# Side-chain substitutions in a minibinder against a ricin B lectin domain

A site made mostly of loops and rich in glycine poses an awkward chemical problem: it offers few side chains to grip, and its polar backbone needs new partners wherever water is displaced. The site here, on a ricin B lectin domain-containing protein from Streptomycetaceae, mixes such stretches with aromatic residues and charges of both signs. The binder has 65 residues. All structures and binding effects come from computational models and their evaluation, not from measurement.

Target sequence: MFKKHAAKALATAAAVPALLIGFTGAAHADGTITWKNGTNDQCCFLGSQPGGGAVGASTVGWEWHDVQNSDGTWNEVDRFGRCLTGYGSQAYTENCNSGRDGTNSYERWREIYTGSGFKLQNVQSGGFLDWTGAYSLGSVYVNGTDYNNQNQRWY

Starting binder: LKLPKLGEPVLQRKIKDIKGRDIIVSLYEKDGLVYAIYADGKISVFVMKLDSPPYKHLKKTLEEA

Co-folded model of the target and the binder:
Amino acid sequence: MFKKHAAKALATAAAVPALLIGFTGAAHADGTITWKNGTNDQCCFLGSQPGGGAVGASTVGWEWHDVQNSDGTWNEVDRFGRCLTGYGSQAYTENCNSGRDGTNSYERWREIYTGSGFKLQNVQSGGFLDWTGAYSLGSVYVNGTDYNNQNQRWY
Amino acid sequence: LKLPKLGEPVLQRKIKDIKGRDIIVSLYEKDGLVYAIYADGKISVFVMKLDSPPYKHLKKTLEEA
């Protein structure tokens, strides 16, 4: 079954790139998604903990709920109902606090299509979600430097 | 990631995600590392150091679950 808005103006057999099939102002409508880091074809996926706190890269797909704010930014809500948050160089999940109304930029992210995967930019700091390549919790963080690399790309 | 032979978990709990689906979380300690294995029809693995704040937090969360 086709998603209605993906088909309308752009999926009319137009040779429009995937972002027009993807959904509205973001590649992902509200719903379940995964974020695979670009450094590996088979793994690893942004993942979180049931009690909040440090995030890391899961060996298999890890569900997030992608919720768009009125200004076009996003909350990434994990399986336990907590929001992905950037503070300085740290990335973690915390209880979503009514900041989705525009008052909590730490929990808000820009999803920037790069032609190959997305950069996830924290609204508060302007830094980018990044993965060190390590399998430890805490290995996903916010990097203030915009690198043209696979570590800052999410698929 | 290739898992070592892990033996018995030090802690195992069944929790639910926000959609009400069961996740079995098993914590294994081996050679200074902790392997947190999440099973919900597929196997997700996270690694952390044995003496680390993330492990202390996760273990406490699961003990209270």
């Amino acid at each position: 079954m086709f998603k209605k808005h993906a088909a309308k103006a752009l999926a009319t057999a137009a040779a429009v790139p995937a972002l027009l099939i993807g959904f509205t102002g973001a590649a992902h409508a509200d719903g379940t998604i995964t974020w695979k880091n670009g450094t590996n074809d088979q793994c690893c996926f942004l993942g979180s903990q049931p009690g909040g706190g440090a995030v890391g890269a899961s060996t298999v797909g890890w569900e997030w709920h992608d919720v768009q704010n009125s200004d076009g930014t996003w909350n990434e809500v994990d399986r336990f109902g907590r929001c992905l948050t950037g503070y300085g160089s740290q990335a973690y999940t915390e209880n979503c606090n009514s900041g989705r109304d525009g008052t909590n930029s730490y929990e808000r992210w820009r999803e920037i299509y790069t032609g190959s995967g997305f950069k996830l930019q924290n609204v508060q700091s302007g830094g980018f979600l990044d993965w060190t390549g390590a399998y430890s919790l805490g290995s996903v963080y916010v990097n203030g430097t915009d690198y043209n690399n696979q570590n800052q790309r999410w698929y | 990631l290739k898992l070592p032979k892990l033996g018995e978990p030090v802690l195992q709990r069944k929790i639910k995600d926000i959609k009400g689906r069961d996740i079995i979380v098993s914590l294994y300690e081996k050679d200074g590392l902790v392997y947190a294995i999440y099973a919900d029809g597929k196997i997700s693995v996270f690694v952390m150091k044995l003496d680390s704040p993330p492990y202390k937090h996760l273990k406490k969360t699961l003990e209270e679950a």

The binder meets the target with its N-terminus, several strands, their connecting loops and a helix. Each variant is made from, and compared with, the best design so far, called the reference. Substituted positions always belong to the binder.

## D to E at position 17

Predicted affinity is lower with D to E at position 17. Binder D17, on the first strand, lies against target R79 and forms a salt bridge with it. Glutamate keeps both interactions, but its extra methylene brings the carboxylate near target E63. Repulsion between the two acids is a plausible cost.

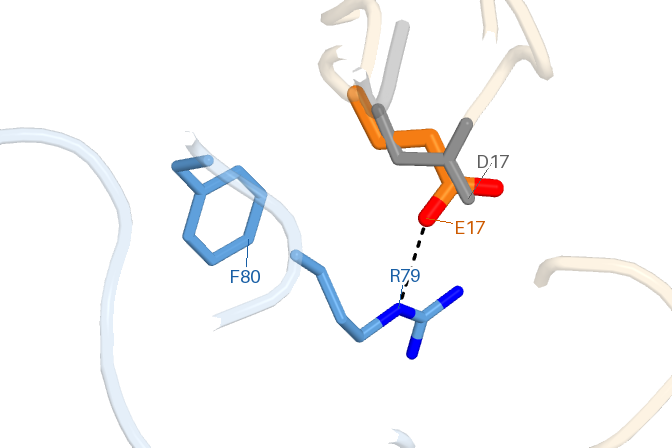
Binder D to E at position 17 beside target R79 and F80, with the old side chain gray, the new one orange and target residues blue. Each close-up shows one of several predicted models, with close polar atoms joined by dashes; some don't hold up in repeat predictions, and the text doesn't count them.

## I to Q at position 15

The modelled interaction gets weaker with I to Q at position 15. On the same strand, isoleucine rests against target P50 and F80. Glutamine only grazes P50 and leaves F80, while binder V47 loses a backbone hydrogen bond to target L137. A polar amide seems a poor match for these two nonpolar rings.

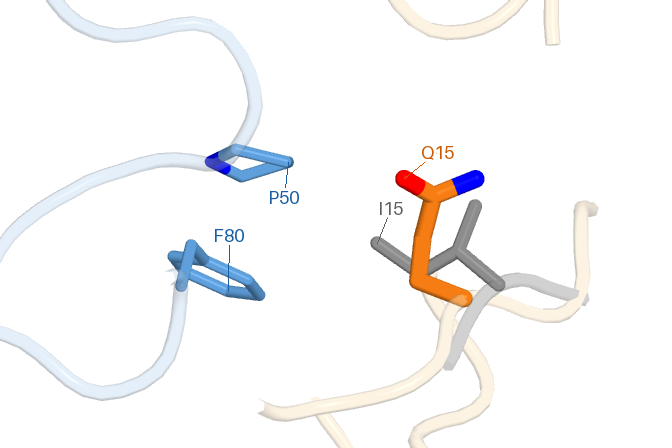
I to Q at binder position 15, with target P50 and F80.

## L to W at position 58

With L to W at position 58, predicted binding is much weaker. The leucine extends from the binder's helix onto target P50. The variant yields no reliable model of the complex, so its contacts are unknown, but the indole may be too bulky for the space.

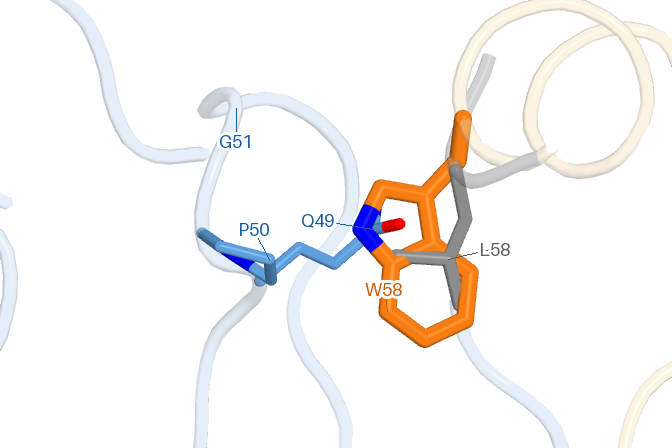
L to W at position 58, overlaid on the reference pose, near target Q49, P50 and G51.

## D to R at position 17, L to I at position 62

Combining D to R at position 17 with L to I at position 62 underperforms badly in silico, and the binder cannot be placed with confidence. In the reference, helix residue L62 only brushes target P50, whereas D17 pairs with target R79. Replacing that attraction with like charges is the likelier problem, though neither substitution is tested alone.

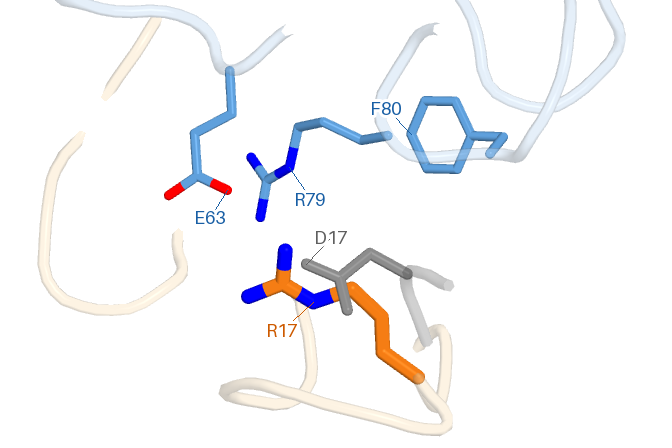
D to R at position 17, superimposed on the reference pose, with target E63, R79 and F80.

## D to Y at position 40, S to I at position 44

Predicted affinity is far lower for D to Y at position 40 together with S to I at position 44. Binder loop residue D40 forms a salt bridge with target R79, and S44, on the fourth strand, sits against target W62. No trustworthy pose emerges. The lost charge, the added bulk or both could be responsible.

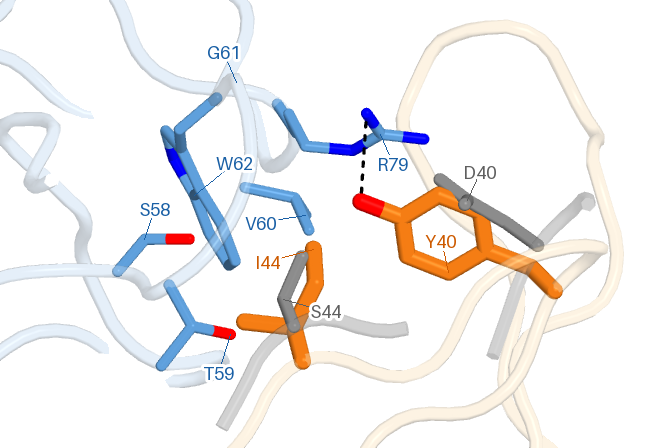
D to Y at position 40 and S to I at position 44, with target S58 through W62 and R79.

## L to N at position 58

L to N at position 58 makes the modelled interaction much weaker, again without a dependable pose. Asparagine is close to leucine in size but polar. Taken with the tryptophan result, this suggests that the spot beside target P50 needs both nonpolar character and moderate size.

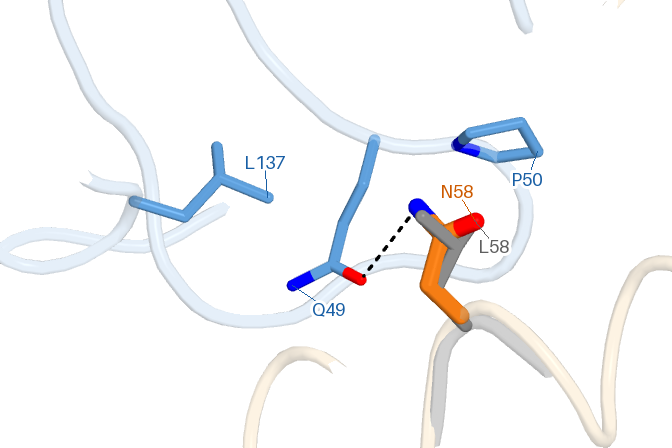
L to N at position 58, near target Q49, P50 and L137.

## I to Q at position 18

Predicted binding is weaker after I to Q at position 18. This binder loop residue makes a backbone hydrogen bond with target R79 and lies against R79 and F80. Glutamine retains all this and also reaches target G81, so lost local contacts are not the explanation. Partly burying an amide beside F80 may cost more than the added contact returns.

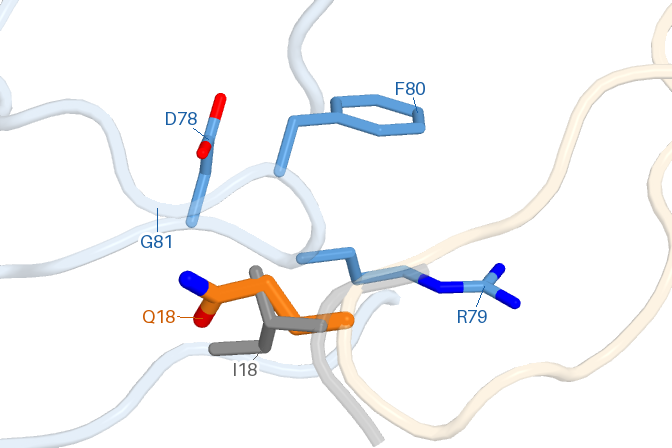
I to Q at position 18, alongside target D78, R79, F80 and G81.

## K to Y at position 42, V to N at position 47

The variant with K to Y at position 42 and V to N at position 47 underperforms in silico. Binder K42, in a loop, lies on target V60 and hydrogen-bonds to the backbone of target G61; tyrosine loses that bond and hardly meets V60. On the fourth strand, N47 keeps valine's backbone bonds to target Y135 and L137 and its contact with Y135. The visible loss is mainly at 42, but asparagine's low strand propensity could also matter.

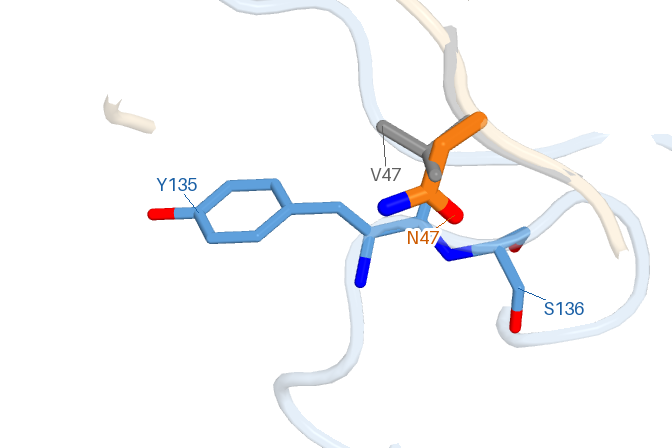
V to N at position 47, with target Y135 and S136.

## L to A at position 1

L to A at position 1 leaves predicted affinity far lower. The N-terminal leucine touches target T59 and Y135, while alanine's methyl group only skims T59. Although it ends the chain, this residue appears to supply important hydrophobic contact.

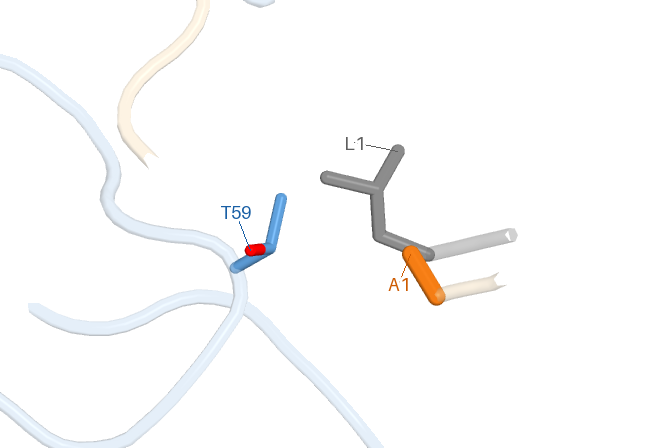
L to A at position 1 near target T59, with the old binder laid onto the new pose.

## Y to P at position 38

The modelled interaction weakens with Y to P at position 38. From the third strand, tyrosine spans target P50 and W62; proline reaches only W62. Nearby, binder K42 leaves target V60, and new contacts from binder I18 to target H65 and binder V47 to target S136 evidently do not compensate. Proline also lacks a backbone NH and may distort the strand.

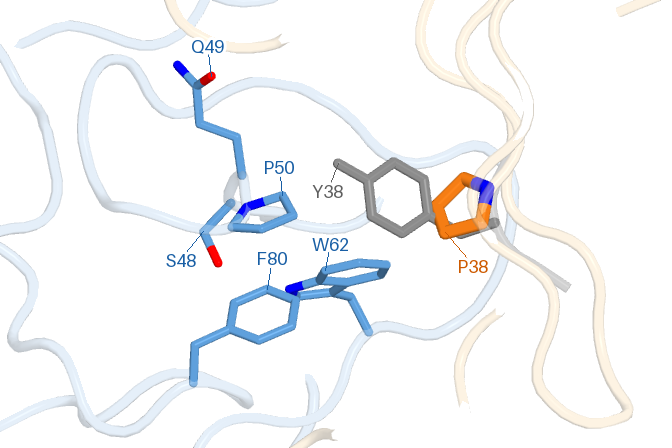
Y to P at position 38, among target S48, Q49, P50, W62 and F80.

## P to E at position 54

Predicted affinity is higher with P to E at position 54, and this variant becomes the reference. Proline, in the helix, makes only glancing contact with target Q49, A54 and L137. Glutamate settles against L137 without forming a salt bridge, so its methylenes may be what helps. Binder H57 stops resting on target G51, as it also does in several weaker variants, so that contact says little about the outcomes.

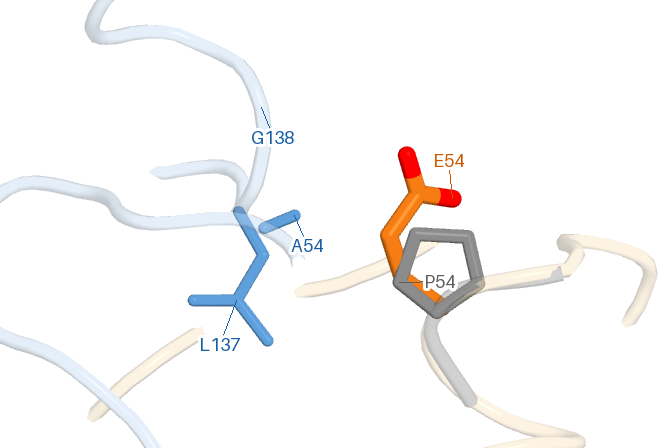
P to E at binder position 54, with target A54, L137 and G138.

## V to Q at position 45

V to Q at position 45, made with E54 in place, gives weaker predicted binding. A hydrogen bond from the valine backbone to target T59 gives way to simple packing against T59. Since both residues have the same backbone groups, losing the strand-favoring valine may shift the local geometry.

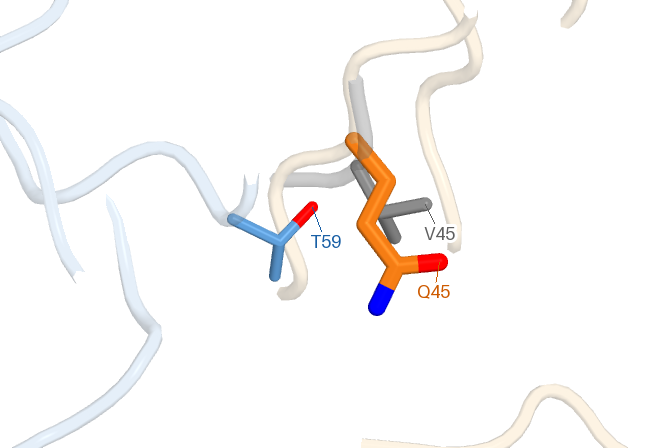
V to Q at position 45, beside target T59.

## L to M at position 1, R to N at position 21

Together, L to M at position 1 and R to N at position 21 sharply underperform in silico. Methionine preserves the contacts with target T59 and Y135. On the second strand, R21 forms a salt bridge with target E63 despite lying near the positive target R79, whereas asparagine makes no persistent contact. Binder K19 also loses its hydrogen bond to target T32. The missing salt bridge is the clearest suspect, although methionine is not cleared.

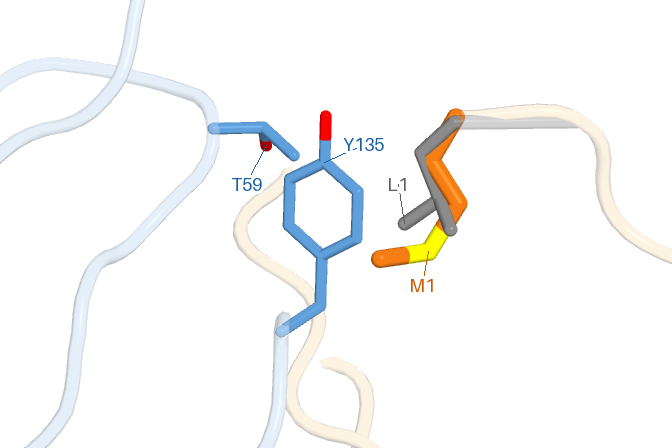
L to M at position 1, with target T59 and Y135.

## F to K at position 46

The modelled interaction becomes much weaker with F to K at position 46. Phenylalanine projects from the fourth strand into a pocket of target G47, A57, S58, W62 and L137. Lysine loses A57 and L137 and brings a charge with no acidic partner. The pocket probably suits a broad, uncharged ring.

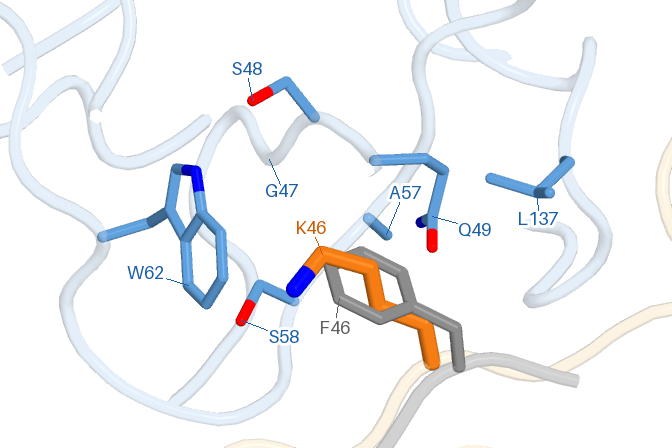
F to K at position 46, surrounded by target G47, S48, Q49, A57, S58, W62 and L137.

## Y to K at position 38, F to Y at position 46

Predicted binding is far weaker for Y to K at position 38 plus F to Y at position 46. Both original rings touch target W62, and the variant has no credible pose. Lysine removes the ring that also covers target P50, while tyrosine adds a hydroxyl to the pocket. This variant alone cannot separate their effects.

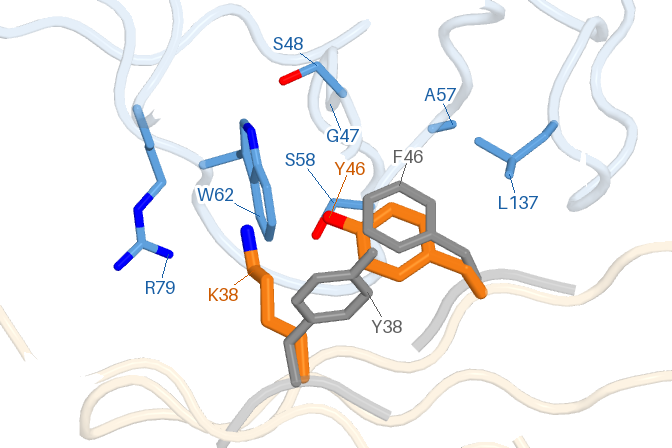
Y to K at position 38 and F to Y at position 46, laid onto the reference pose, with target G47, S48, A57, S58, W62, R79 and L137.

## I to L at position 18

I to L at position 18 outperforms the reference in silico and is carried forward with E54. Leucine keeps the backbone bond to target R79 and the packing on R79 and F80, and adds target G81. Glutamine reached the same residues and lost ground, suggesting that this reach pays when the side chain is nonpolar. Elsewhere, binder Y38 and F46 gain contact with target Q49, while binder V47 loses its backbone bond to target Y135.

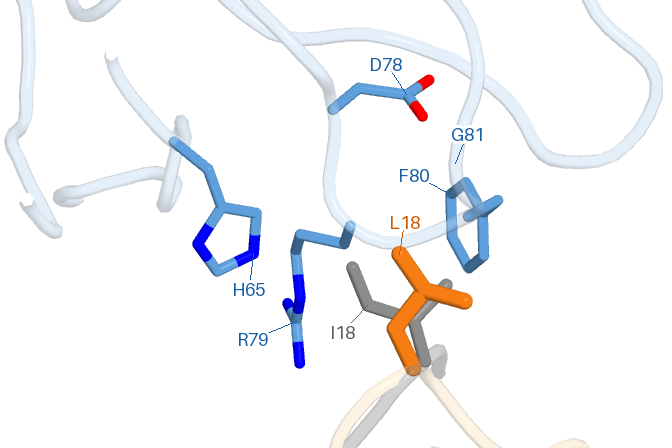
I to L at position 18, with target H65, D78, R79, F80 and G81.

## Y to F at position 38, F to Y at position 46

With Y to F at position 38 and F to Y at position 46, predicted affinity is higher, and both substitutions join the reference. Binder F38 gives up a hydrogen bond to target Q49 but still covers P50 and W62. Binder Y46 hydrogen-bonds to the backbone of target S48 and now lies against G56, A57 and L137, leaving G47, Q49, S58 and W62. Binder S44 gains a hydrogen bond to target S58.

Neither substitution can be credited alone. Tyrosine is tolerated at 46 here, which points to K38 as the trouble in the earlier pair, though that variant also lacked L18.

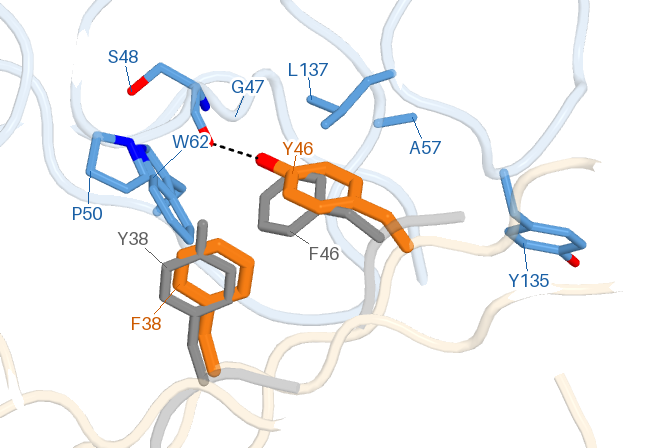
Y to F at position 38 and F to Y at position 46, with target G47, S48, P50, A57, W62, Y135 and L137.

## M to L at position 48

Predicted binding is essentially unchanged by M to L at position 48, so the reference keeps methionine. Both side chains lie against target S136 and L137 from the fourth strand, and apparently offer similar nonpolar surface.

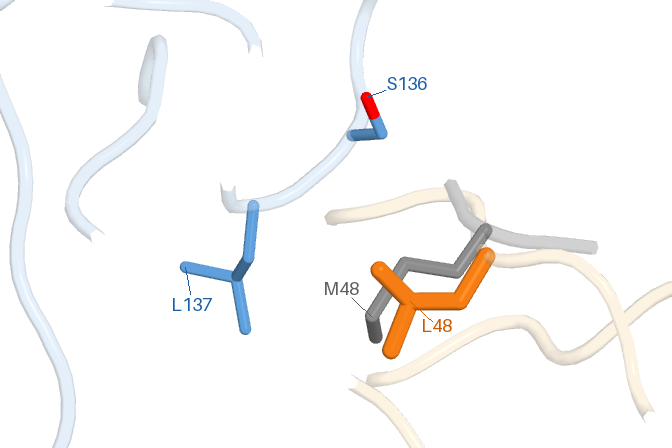
M to L at position 48, next to target S136 and L137.

## H to T at position 57, T to L at position 61

The modelled interaction is much weaker with H to T at position 57 and T to L at position 61, both in the helix. Histidine hydrogen-bonds to the backbone of target G52, whereas the shorter threonine holds no lasting contact. Binder L61 keeps threonine's contact with target P50 and adds G51. The lost bond, crowding by leucine or both may explain the drop.

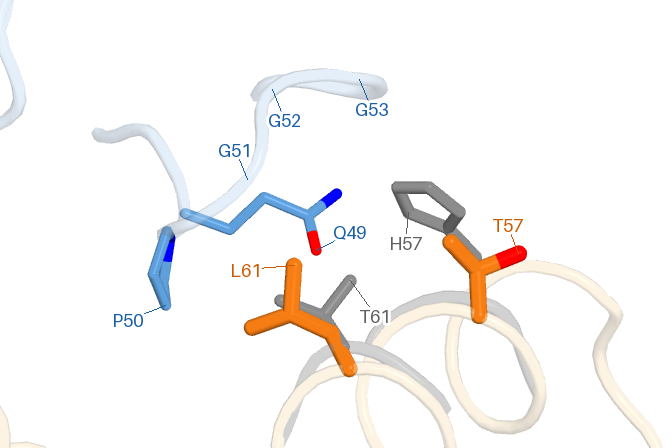
H to T at position 57 and T to L at position 61, along target Q49 through G53.

## The final design and what the target favors

The best design carries L18, F38, Y46 and E54. Its predicted binding is much stronger than that of the starting binder, and its interface is modelled with confidence.

Final binder: LKLPKLGEPVLQRKIKDLKGRDIIVSLYEKDGLVYAIFADGKISVYVMKLDSPEYKHLKKTLEEA

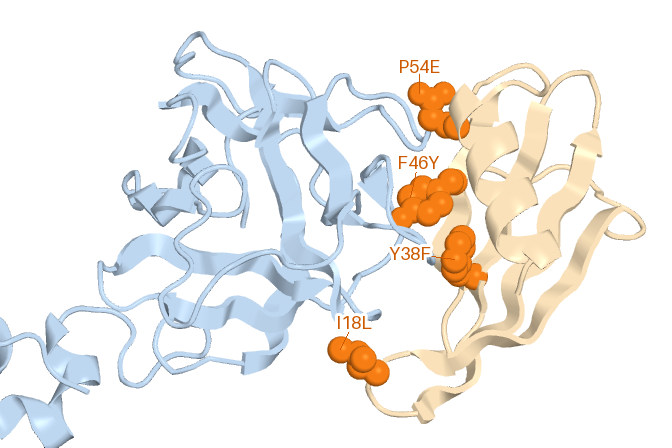
The final complex, with the target pale blue, the binder pale orange and the side chains that differ from the start as orange spheres.

The predictions favor nonpolar cover for target P50, F80 and W62: isoleucine at binder position 15, leucine at 18 and 58, and an aromatic ring at 38. Position 46 also favors a ring, and tyrosine, paired with F38, can bond to the target backbone. Near target Y135 and L137, the models prefer leucine to alanine at 1 and glutamate to proline at 54, and accept methionine or leucine at 48.

Around this core, the favored designs keep binder D17 and D40 facing target R79, and binder K19 and R21 facing target E63. They also keep hydrogen bonds from binder H57 and the backbones of L18, V45 and V47. Support for D40, R21 and H57 comes only from paired substitutions, and K19 is untested.

The models disfavor polar amides at 15, 18, 45 and 58, tryptophan at 58, proline at 38, lysine at 46, and an acid at 17 long enough to approach target E63. Added contact appears to help only when the side chain's chemistry matches the surface it meets.